# Side-chain replacements in an antibody Fv modelled against an Enterococcus HicA toxin

The starting design is an antibody Fv whose heavy and light chains sit together over strands and adjoining loops of its target, a HicA family toxin from a type II toxin-antitoxin system of Enterococcus. Every structure and binding effect described here is computed, not measured.

Target sequence: MVKNDKLYDKIKRSPNNTSFIDLKKLLEYYGFIVKNRTGGSHYTVTHPKIDFPIKPLAKHSPVKRPYVKDFLNWIDEVKED

Starting design: VH: EVKLEESGGGLVQPGGSMKLSCAASGFKFSYHEMDWVRQSPEKGLEWVAEINTEAFDYAIHYAESVKGRFTVSRDDSKSSVYLQMNSLRAEDTGIYYCSGHAFKYWGQGTLVTVSA VL: QVVLTQSPGIMSASPGEKVTITCSASSSVDYMYWFQQKPGTSPKLWIYSTSNLMSGVPARFRGSGSGTSYSLTISRMEAEDAATYYCQQLHIFPLTFGGGTKLEIK

Predicted complex (target, then binder):
Amino acid sequence: MVKNDKLYDKIKRSPNNTSFIDLKKLLEYYGFIVKNRTGGSHYTVTHPKIDFPIKPLAKHSPVKRPYVKDFLNWIDEVKED
Amino acid sequence: EVKLEESGGGLVQPGGSMKLSCAASGFKFSYHEMDWVRQSPEKGLEWVAEINTEAFDYAIHYAESVKGRFTVSRDDSKSSVYLQMNSLRAEDTGIYYCSGHAFKYWGQGTLVTVSA
Amino acid sequence: QVVLTQSPGIMSASPGEKVTITCSASSSVDYMYWFQQKPGTSPKLWIYSTSNLMSGVPARFRGSGSGTSYSLTISRMEAEDAATYYCQQLHIFPLTFGGGTKLEIK
């Protein structure tokens, strides 16, 4: 979808300014499951189709840059598939 | 080929103890949370416990019915997950499955029978 | 905890018949997961995140729903679809399954 390609490009160009909500939207578009099973401040991120390591995602904006970059790399894995 | 193989089940008296093992291969074991699920004719499928990865400090969650009696653990170097079951009751009888990657992968199960 | 109530508990269907199995949650969940189990085998993840079919699942299967009301539909029953189907929520701990629906072929 063109809209989500634009969100991907936005985040990739400026990872330091990525909101939790935007990253969650992008992840879900690419089939990642983002859940808060404990009710706390951290979400779990999984993917049913790739051997993606389950990862925490803190509910904070902006998301820390290393986490954004790591998630973008995994989104790239899904996009190549 | 992904493979999960449970072992350690058998017959045990009420109040007894038993340790189940699950050996995994064919996927990156350390990437995924692992769960124990049991099944009986009376209750169907019942989630028992989950242990998460190092990234979550190996966080553990239990079903209320087993909390305080069961201990889940994992050894990433052996690609294995374990369930120590203490103070066993008749209601714990069932087939015990290990499952991984958000219930995508399942073993064939090991039977635990708690009977006087 | 979130209680999942499946309906019906058991049913029979003739080949070609449309089948609908429902799963009602005691409180809202984000998604529903469905498992197929045949006698003597382990459960298989069949439908994930409400509506996505796992690889190898026939296109006659459909998952739908939101909130507290979810369903699994088979557009045209086939003999191989006879099995027990379970719904599951992964929304919040403790994780819970429905009681199962045993689907038989007439």

Binder residues carry H: for the heavy chain or L: for the light chain, and target residues have no prefix. Numbering is sequential along each chain.

In the heavy chain, H:Tyr31 pairs its backbone with that of Ile54, H:His32 hydrogen-bonds to Asp51, and H:Phe56 covers Thr44 and Ile54 through Pro56. H:His101 and H:Lys104 bond to the backbone of the loop from His47 to Ile50. The light chain meets that loop through L:Tyr48 and gathers around Lys35 and Arg37, which form salt bridges with L:Asp30 and H:Glu50, respectively.

Each trial is compared with the parent sequence, the best design up to that point.

## 1. L:Tyr31 and L:Tyr48

The first trial changes L:tyrosine 31 to arginine and L:tyrosine 48 to arginine. The former grazes Glu28 and Lys35, while the latter rests on Pro48 and Lys49. In this mutant, predicted binding is greatly diminished, and the complex cannot be modelled confidently. Lost ring packing and added positive charge near target lysines may both contribute.

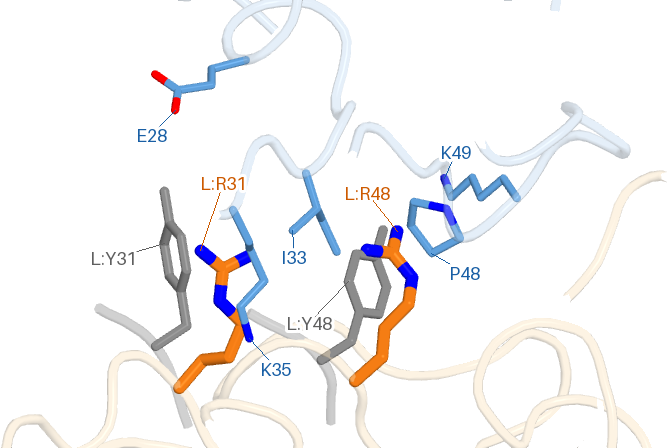
L:tyrosine 31 to arginine and L:tyrosine 48 to arginine near Glu28, Lys35, Pro48 and Lys49, with old side chains gray, new ones orange and target residues blue. Throughout, dashed lines are the polar contacts of just the one model drawn; the text follows the consensus of the predictions, so the two can differ.

## 2. H:Tyr31

The replacement is H:tyrosine 31 to aspartate, in CDR-H1, where the tyrosine lies against Asp51 and Pro53. It is a predicted gain for binding and enters the parent sequence. Aspartate gives up Asp51 but keeps Pro53 and the backbone bond to Ile54. Elsewhere, H:Glu33 gains contact with Ile54, and L:Tyr48 with Gly31. The ring appears dispensable, and an acid may suit this lysine-rich target.

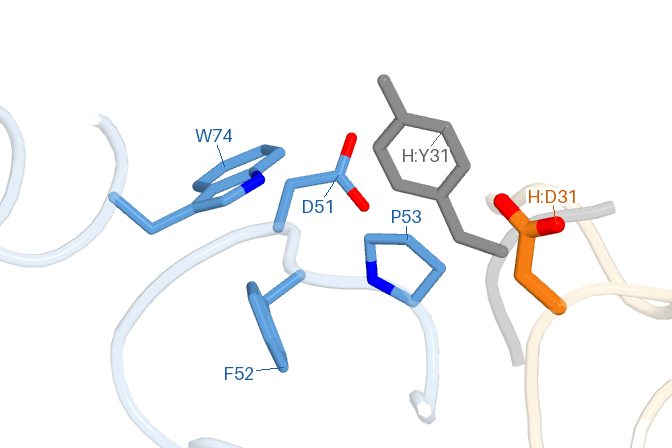
H:tyrosine 31 to aspartate, with Asp51, Phe52, Pro53 and Trp74.

## 3. H:Asp31

Changing H:aspartate 31 to asparagine neutralizes the residue beside Pro53 and Ile54 while keeping its size. In the prediction, this seems strongly unfavorable to binding. No reliable placement emerges. Charge may matter here, although the aspartate has no salt bridge to explain so large an effect.

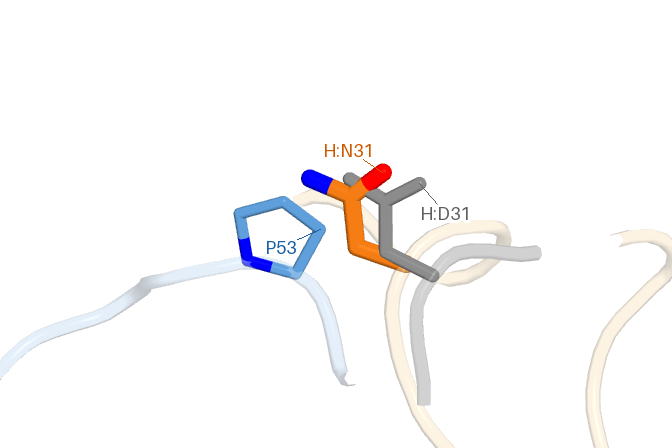
H:aspartate 31 to asparagine, beside Pro53.

## 4. H:Ala102 and L:Leu95

This trial pairs H:alanine 102 to threonine in CDR-H3 with L:leucine 95 to alanine in CDR-L3. The original alanine only brushes Ile33 and Thr46, and the leucine Arg37. For this variant, the interface is predicted to bind far better, and both replacements are carried forward.

H:Thr102 hydrogen-bonds to Thr46, while L:Ala95 has no lasting contact. H:Glu33 gains a salt bridge to Lys35, H:His32 packs against Asp51, and H:His61 reaches Thr38. The new hydroxyl, the space freed by leucine, or both may let the binder settle more closely.

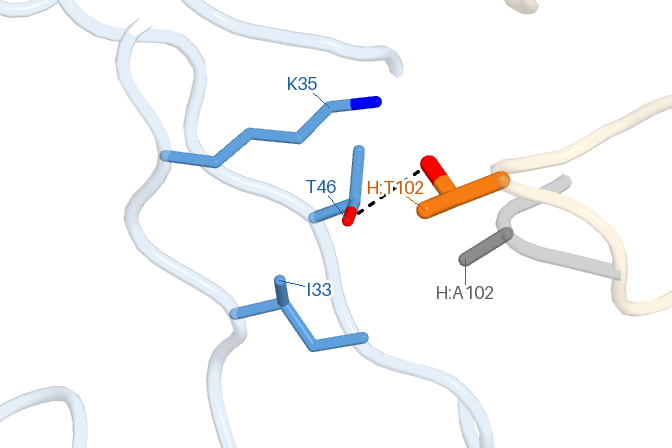
H:alanine 102 to threonine, with Ile33, Lys35 and Thr46.

## 5. L:Leu90

The change of L:leucine 90 to glutamate puts an acid where CDR-L3 leans on Lys35. With it, the modelled association seems to deteriorate sharply. Yet the glutamate forms salt bridges with Lys35 and Arg37, and H:Glu33 also bridges to Arg37. These pairings perhaps fail to repay the cost of stripping water from another carboxylate.

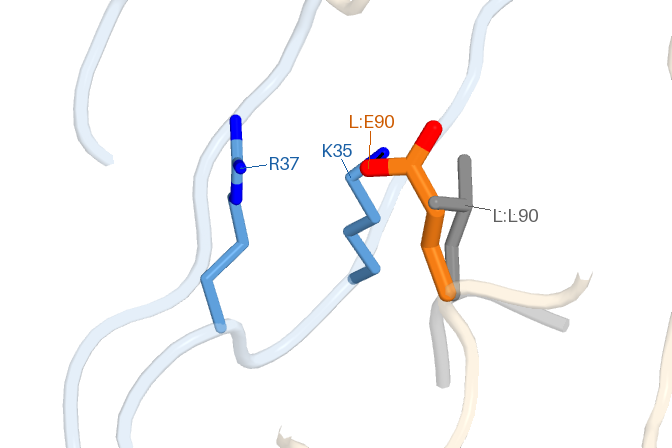
L:leucine 90 to glutamate, with Lys35 and Arg37.

## 6. H:His32 and H:Glu50

Here H:histidine 32 to threonine accompanies H:glutamate 50 to glutamine. The histidine lies against Asp51, and the glutamate by now has no stable target partner. Once both are introduced, the Fv is expected to become a much weaker binder. Threonine loses Asp51, and glutamine hardly reaches Arg37. The light chain gains contacts with Lys35, but these may not offset the lost links from H:Glu33 to Lys35 and H:His101 to Asp51.

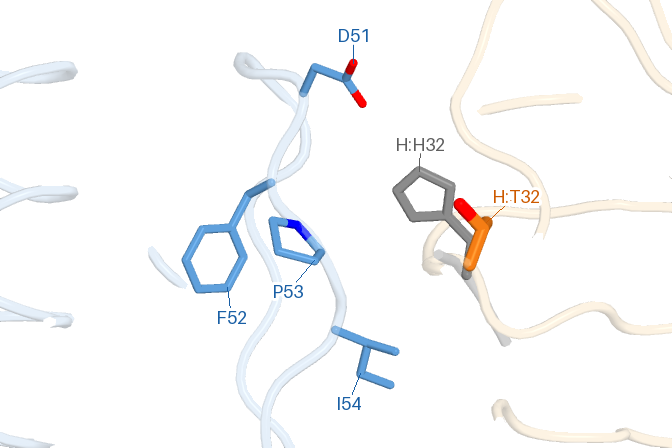
H:histidine 32 to threonine, with Asp51, Phe52, Pro53 and Ile54.

## 7. H:Glu33 and L:Phe93

The replacements are H:glutamate 33 to tyrosine and L:phenylalanine 93 to tyrosine. The glutamate pairs with Lys35 and touches Ile54, while the phenylalanine covers Arg37 and Thr38. The mutant's computed binding is greatly diminished. H:Tyr33 contacts Thr46 and Ile54 but offers Lys35 only a hydrogen bond, and L:Tyr93 loses Thr38. Asp51 also loses interactions with H:His32, H:His101 and H:Lys104, suggesting that the added packing cannot replace the charged network.

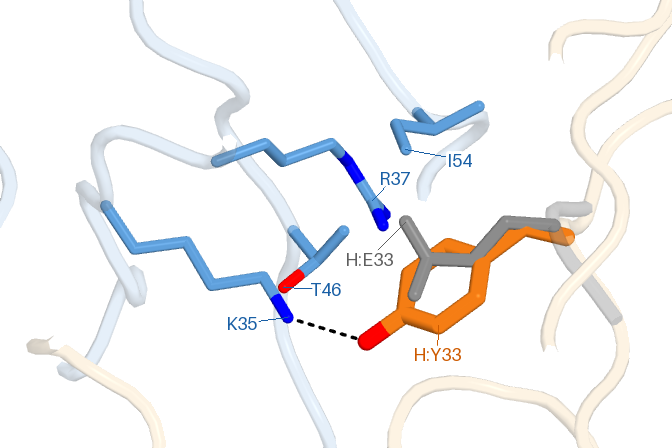
H:glutamate 33 to tyrosine, with Lys35, Arg37, Thr46 and Ile54.

## 8. L:Tyr33 and L:Ala95

This trial combines L:tyrosine 33 to phenylalanine, at a CDR-L1 contact with Ile33, and L:alanine 95 to valine, at a position without steady contact. The pair is a predicted loss for binding. Phenylalanine touches Ile33 and Lys35, and valine skims Arg37, but the H:Glu33 bridge to Lys35 and the H:His61 contact with Thr38 disappear. Both arose in trial 4, so renewed bulk at L:95 is a plausible cause, though the missing hydroxyl cannot be excluded.

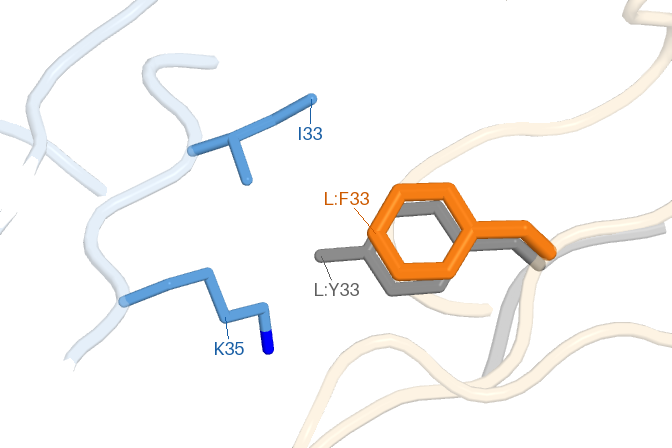
L:tyrosine 33 to phenylalanine, with Ile33 and Lys35.

## 9. H:Asp31 and L:Tyr33

The reversion of H:aspartate 31 to tyrosine, beside Pro53 and Ile54, comes with L:tyrosine 33 to tryptophan, against Ile33. Placed in the parent sequence, they seem unfavorable to predicted binding. Both residues keep their partners, and H:Tyr31 adds Phe52. However, H:His101 and H:Lys104 release Asp51, which may outweigh that addition.

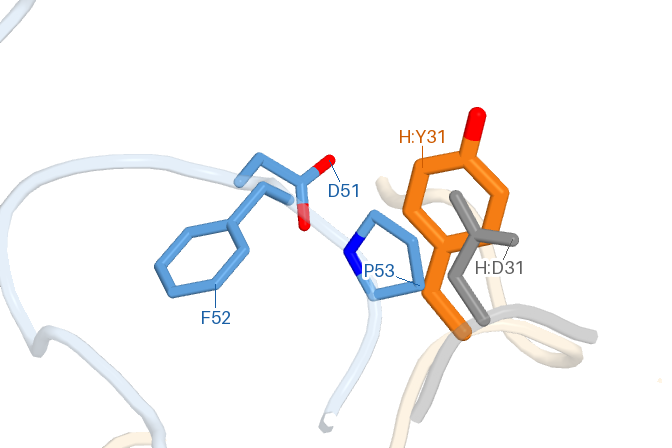
H:aspartate 31 to tyrosine, with Asp51, Phe52 and Pro53.

## 10. H:Asp31 and L:Leu53

Next come H:aspartate 31 to leucine, at the same Pro53 contact, and L:leucine 53 to isoleucine, where the CDR-L2 backbone bonds to Lys49. This variant's interface is computed to bind worse. The local contacts survive, but H:His101 and H:Lys104 again lose Asp51, and L:Asp30 approaches the like-charged Glu28. The cost therefore appears to be indirect.

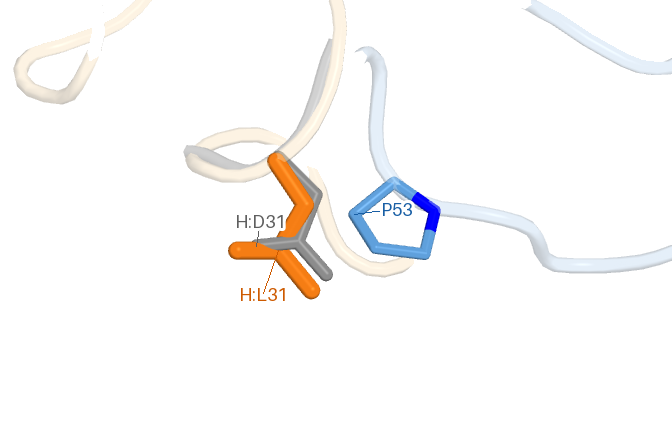
H:aspartate 31 to leucine, beside Pro53.

## 11. H:Phe56 and L:Leu90

This trial joins H:phenylalanine 56 to leucine with L:leucine 90 to isoleucine. The CDR-H2 ring spans Thr44, Ile54, Lys55 and Pro56, while L:Leu90 meets Lys35. With both changes, the modelled association seems to improve, and they pass into the parent sequence. H:Leu56 keeps all its partners except Lys55, L:Ile90 stays on Lys35, and H:Thr102 loses its bond to Thr46. These contacts do not explain the gain, though a subtler improvement in fit is possible.

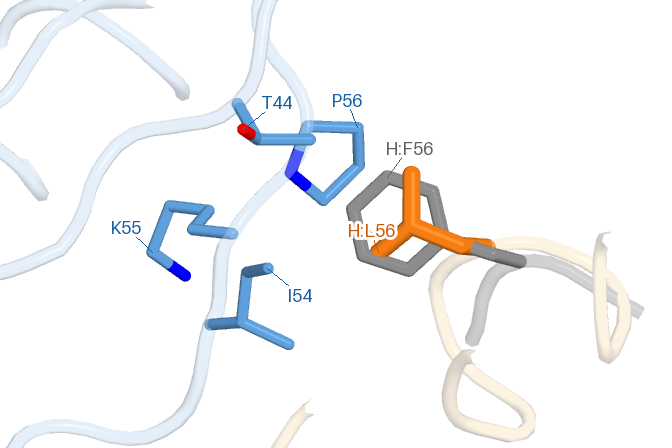
H:phenylalanine 56 to leucine, with Thr44, Ile54, Lys55 and Pro56.

## 12. H:Asp31

Changing H:aspartate 31 to isoleucine places a branched hydrocarbon at the contact with Pro53 and Ile54. Once it is introduced, the Fv is predicted to become a weaker binder. Both contacts persist, and Asp51 bonds with H:Lys28 and H:His32 while leaving H:His101. Together with trials 9 and 10, this suggests that H:Asp31 helps keep Asp51 directed toward CDR-H3, perhaps by repulsion.

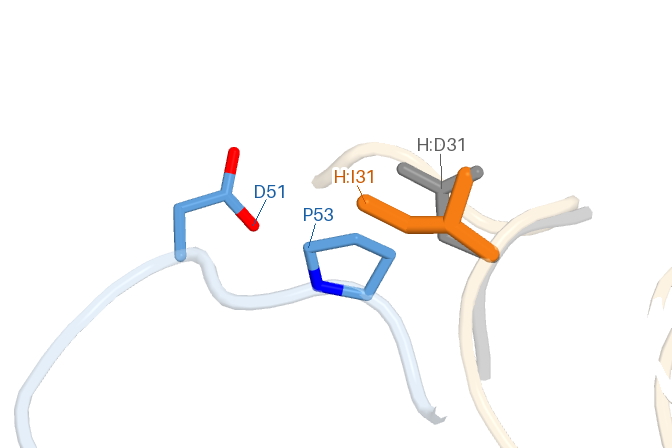
H:aspartate 31 to isoleucine, with Asp51 and Pro53.

## 13. H:Lys104

The replacement is H:lysine 104 to histidine. This CDR-H3 lysine lies along Pro48, bonds to its backbone and forms a salt bridge with Asp51. The change is a computed loss for binding. Histidine retains only the packing, and H:His101 loses Asp51 as H:His32 bonds to it. A shorter, mostly neutral side chain probably cannot serve both polar partners.

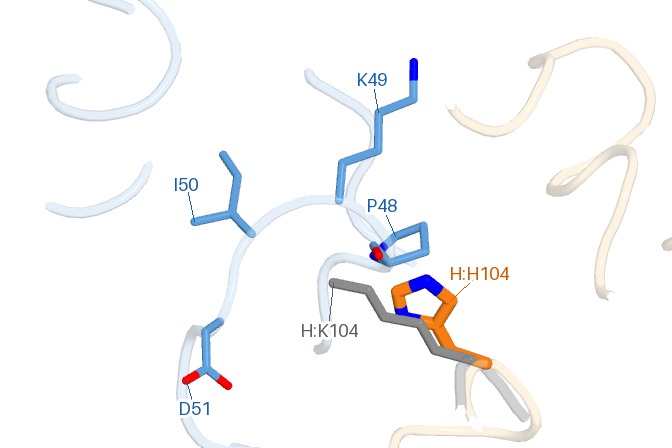
H:lysine 104 to histidine, with Pro48, Lys49, Ile50 and Asp51.

## 14. L:Tyr33

Changing L:tyrosine 33 to lysine exchanges the ring on Ile33 for a flexible cation. In the parent sequence, this seems highly unfavorable to modelled binding, and no dependable arrangement of the complex results. Positive charge is presumably ill suited beside hydrophobic Ile33 and nearby Lys35.

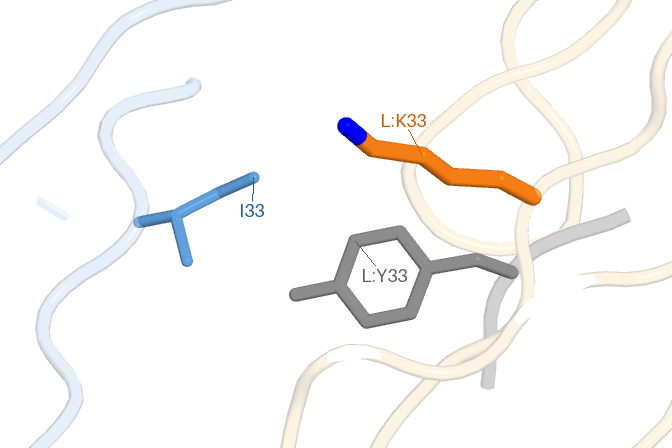
L:tyrosine 33 to lysine, beside Ile33.

## 15. L:Ile90 and L:His91

The replacements L:isoleucine 90 to proline and L:histidine 91 to valine alter neighbors that both rest against Lys35. For this variant, the interface is predicted to bind far worse. Proline only grazes Lys35 and Arg37, and valine Asn36. L:Leu53 also loses its bond to Lys49, and L:Asp30 nears Glu28. Reduced packing around Lys35, possibly with a loop reshaped by proline, is a likely cause.

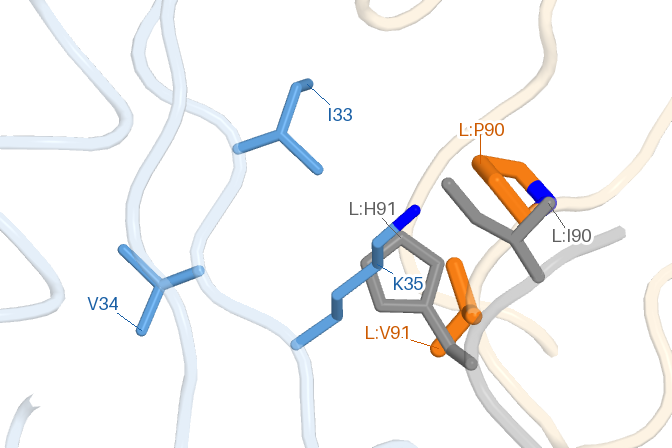
L:isoleucine 90 to proline and L:histidine 91 to valine, with Ile33, Val34 and Lys35.

## 16. H:Thr102 and L:Phe93

Here H:threonine 102 to tyrosine accompanies L:phenylalanine 93 to glutamine. The threonine lightly touches Lys35 and Thr46, and the phenylalanine covers Arg37 and Thr38. With this pair, the computed association seems to deteriorate. Tyrosine contacts Ile33, Lys35, Thr46 and Ile54 and hydrogen-bonds to Thr44, while glutamine bonds to the Asn36 backbone. Lost aromatic cover at L:93 or crowding at H:102 may outweigh these additions.

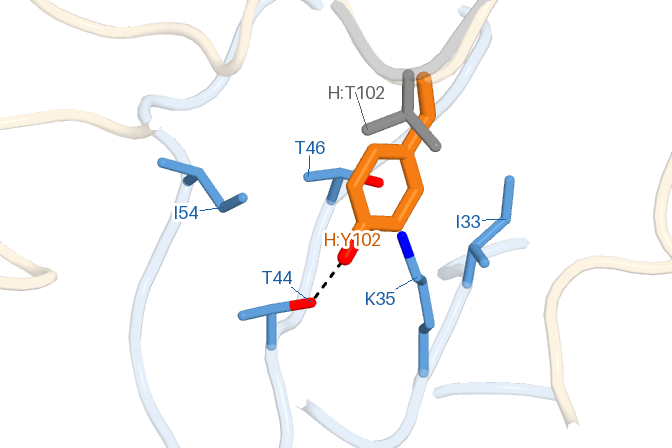
H:threonine 102 to tyrosine, with Ile33, Lys35, Thr44, Thr46 and Ile54.

## 17. L:Ser55

The change of L:serine 55 to leucine enlarges a CDR-L2 residue that scarcely reaches Lys49. Once it is introduced, the Fv is predicted to bind neither appreciably more tightly nor more weakly, and the parent sequence stands. Leucine makes the same marginal contact, suggesting a peripheral position.

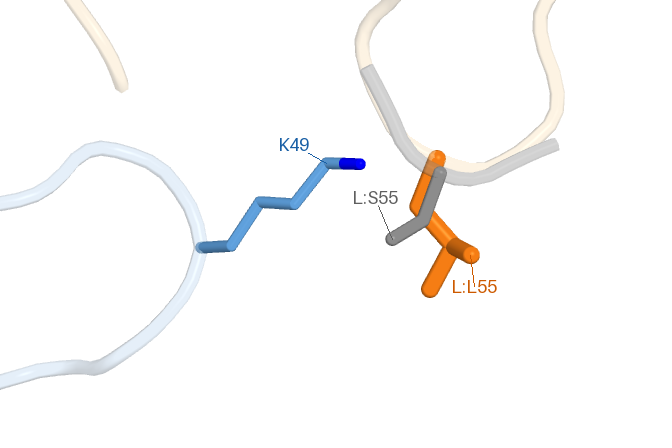
L:serine 55 to leucine, beside Lys49.

## The resulting design

The best design comes from trial 11 and is predicted to bind far better than the start, with a confidently modelled interface. It carries H:Asp31, H:Leu56, H:Thr102, L:Ile90 and L:Ala95.

Final design: VH: EVKLEESGGGLVQPGGSMKLSCAASGFKFSDHEMDWVRQSPEKGLEWVAEINTEALDYAIHYAESVKGRFTVSRDDSKSSVYLQMNSLRAEDTGIYYCSGHTFKYWGQGTLVTVSA VL: QVVLTQSPGIMSASPGEKVTITCSASSSVDYMYWFQQKPGTSPKLWIYSTSNLMSGVPARFRGSGSGTSYSLTISRMEAEDAATYYCQQIHIFPATFGGGTKLEIK

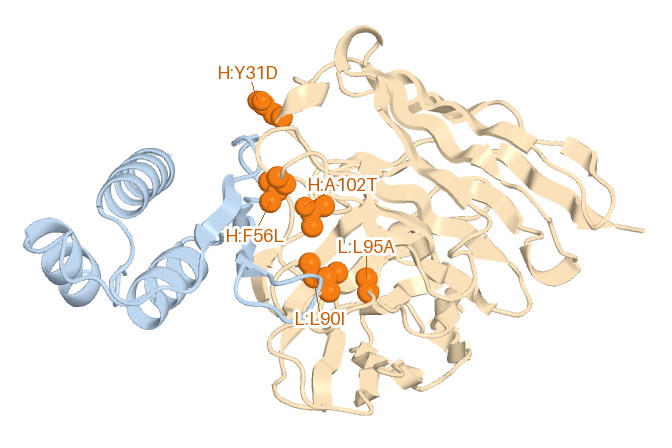
The whole final complex, with the target pale blue, the binder pale orange and side chains that differ from the start as orange spheres.

## What the target asks of a binder

The predictions favor a polar grip on Asp51 by H:His101, H:Lys104 and H:Tyr105, with H:His32 alongside. They prefer aspartate at H:31, where the backbone pairs with Ile54, to every alternative tried. Lys35 is best served by a salt bridge from H:Glu33 and packing from L:Ile90 and L:His91.

Around these charged centers, the favored design sets H:Leu56 on Thr44, Ile54 and Pro56, and aromatic rings at L:33 on Ile33, L:48 on Pro48 and Lys49, and L:93 on Arg37 and Thr38. Threonine at H:102 and alanine at L:95 are supported only as a pair, as are leucine at H:56 and isoleucine at L:90.

The predictions argue against cations in place of the light-chain interface tyrosines, an acid at L:90, and changes that draw Asp51 away from CDR-H3. Extra salt bridges or larger side chains do not by themselves improve predicted binding.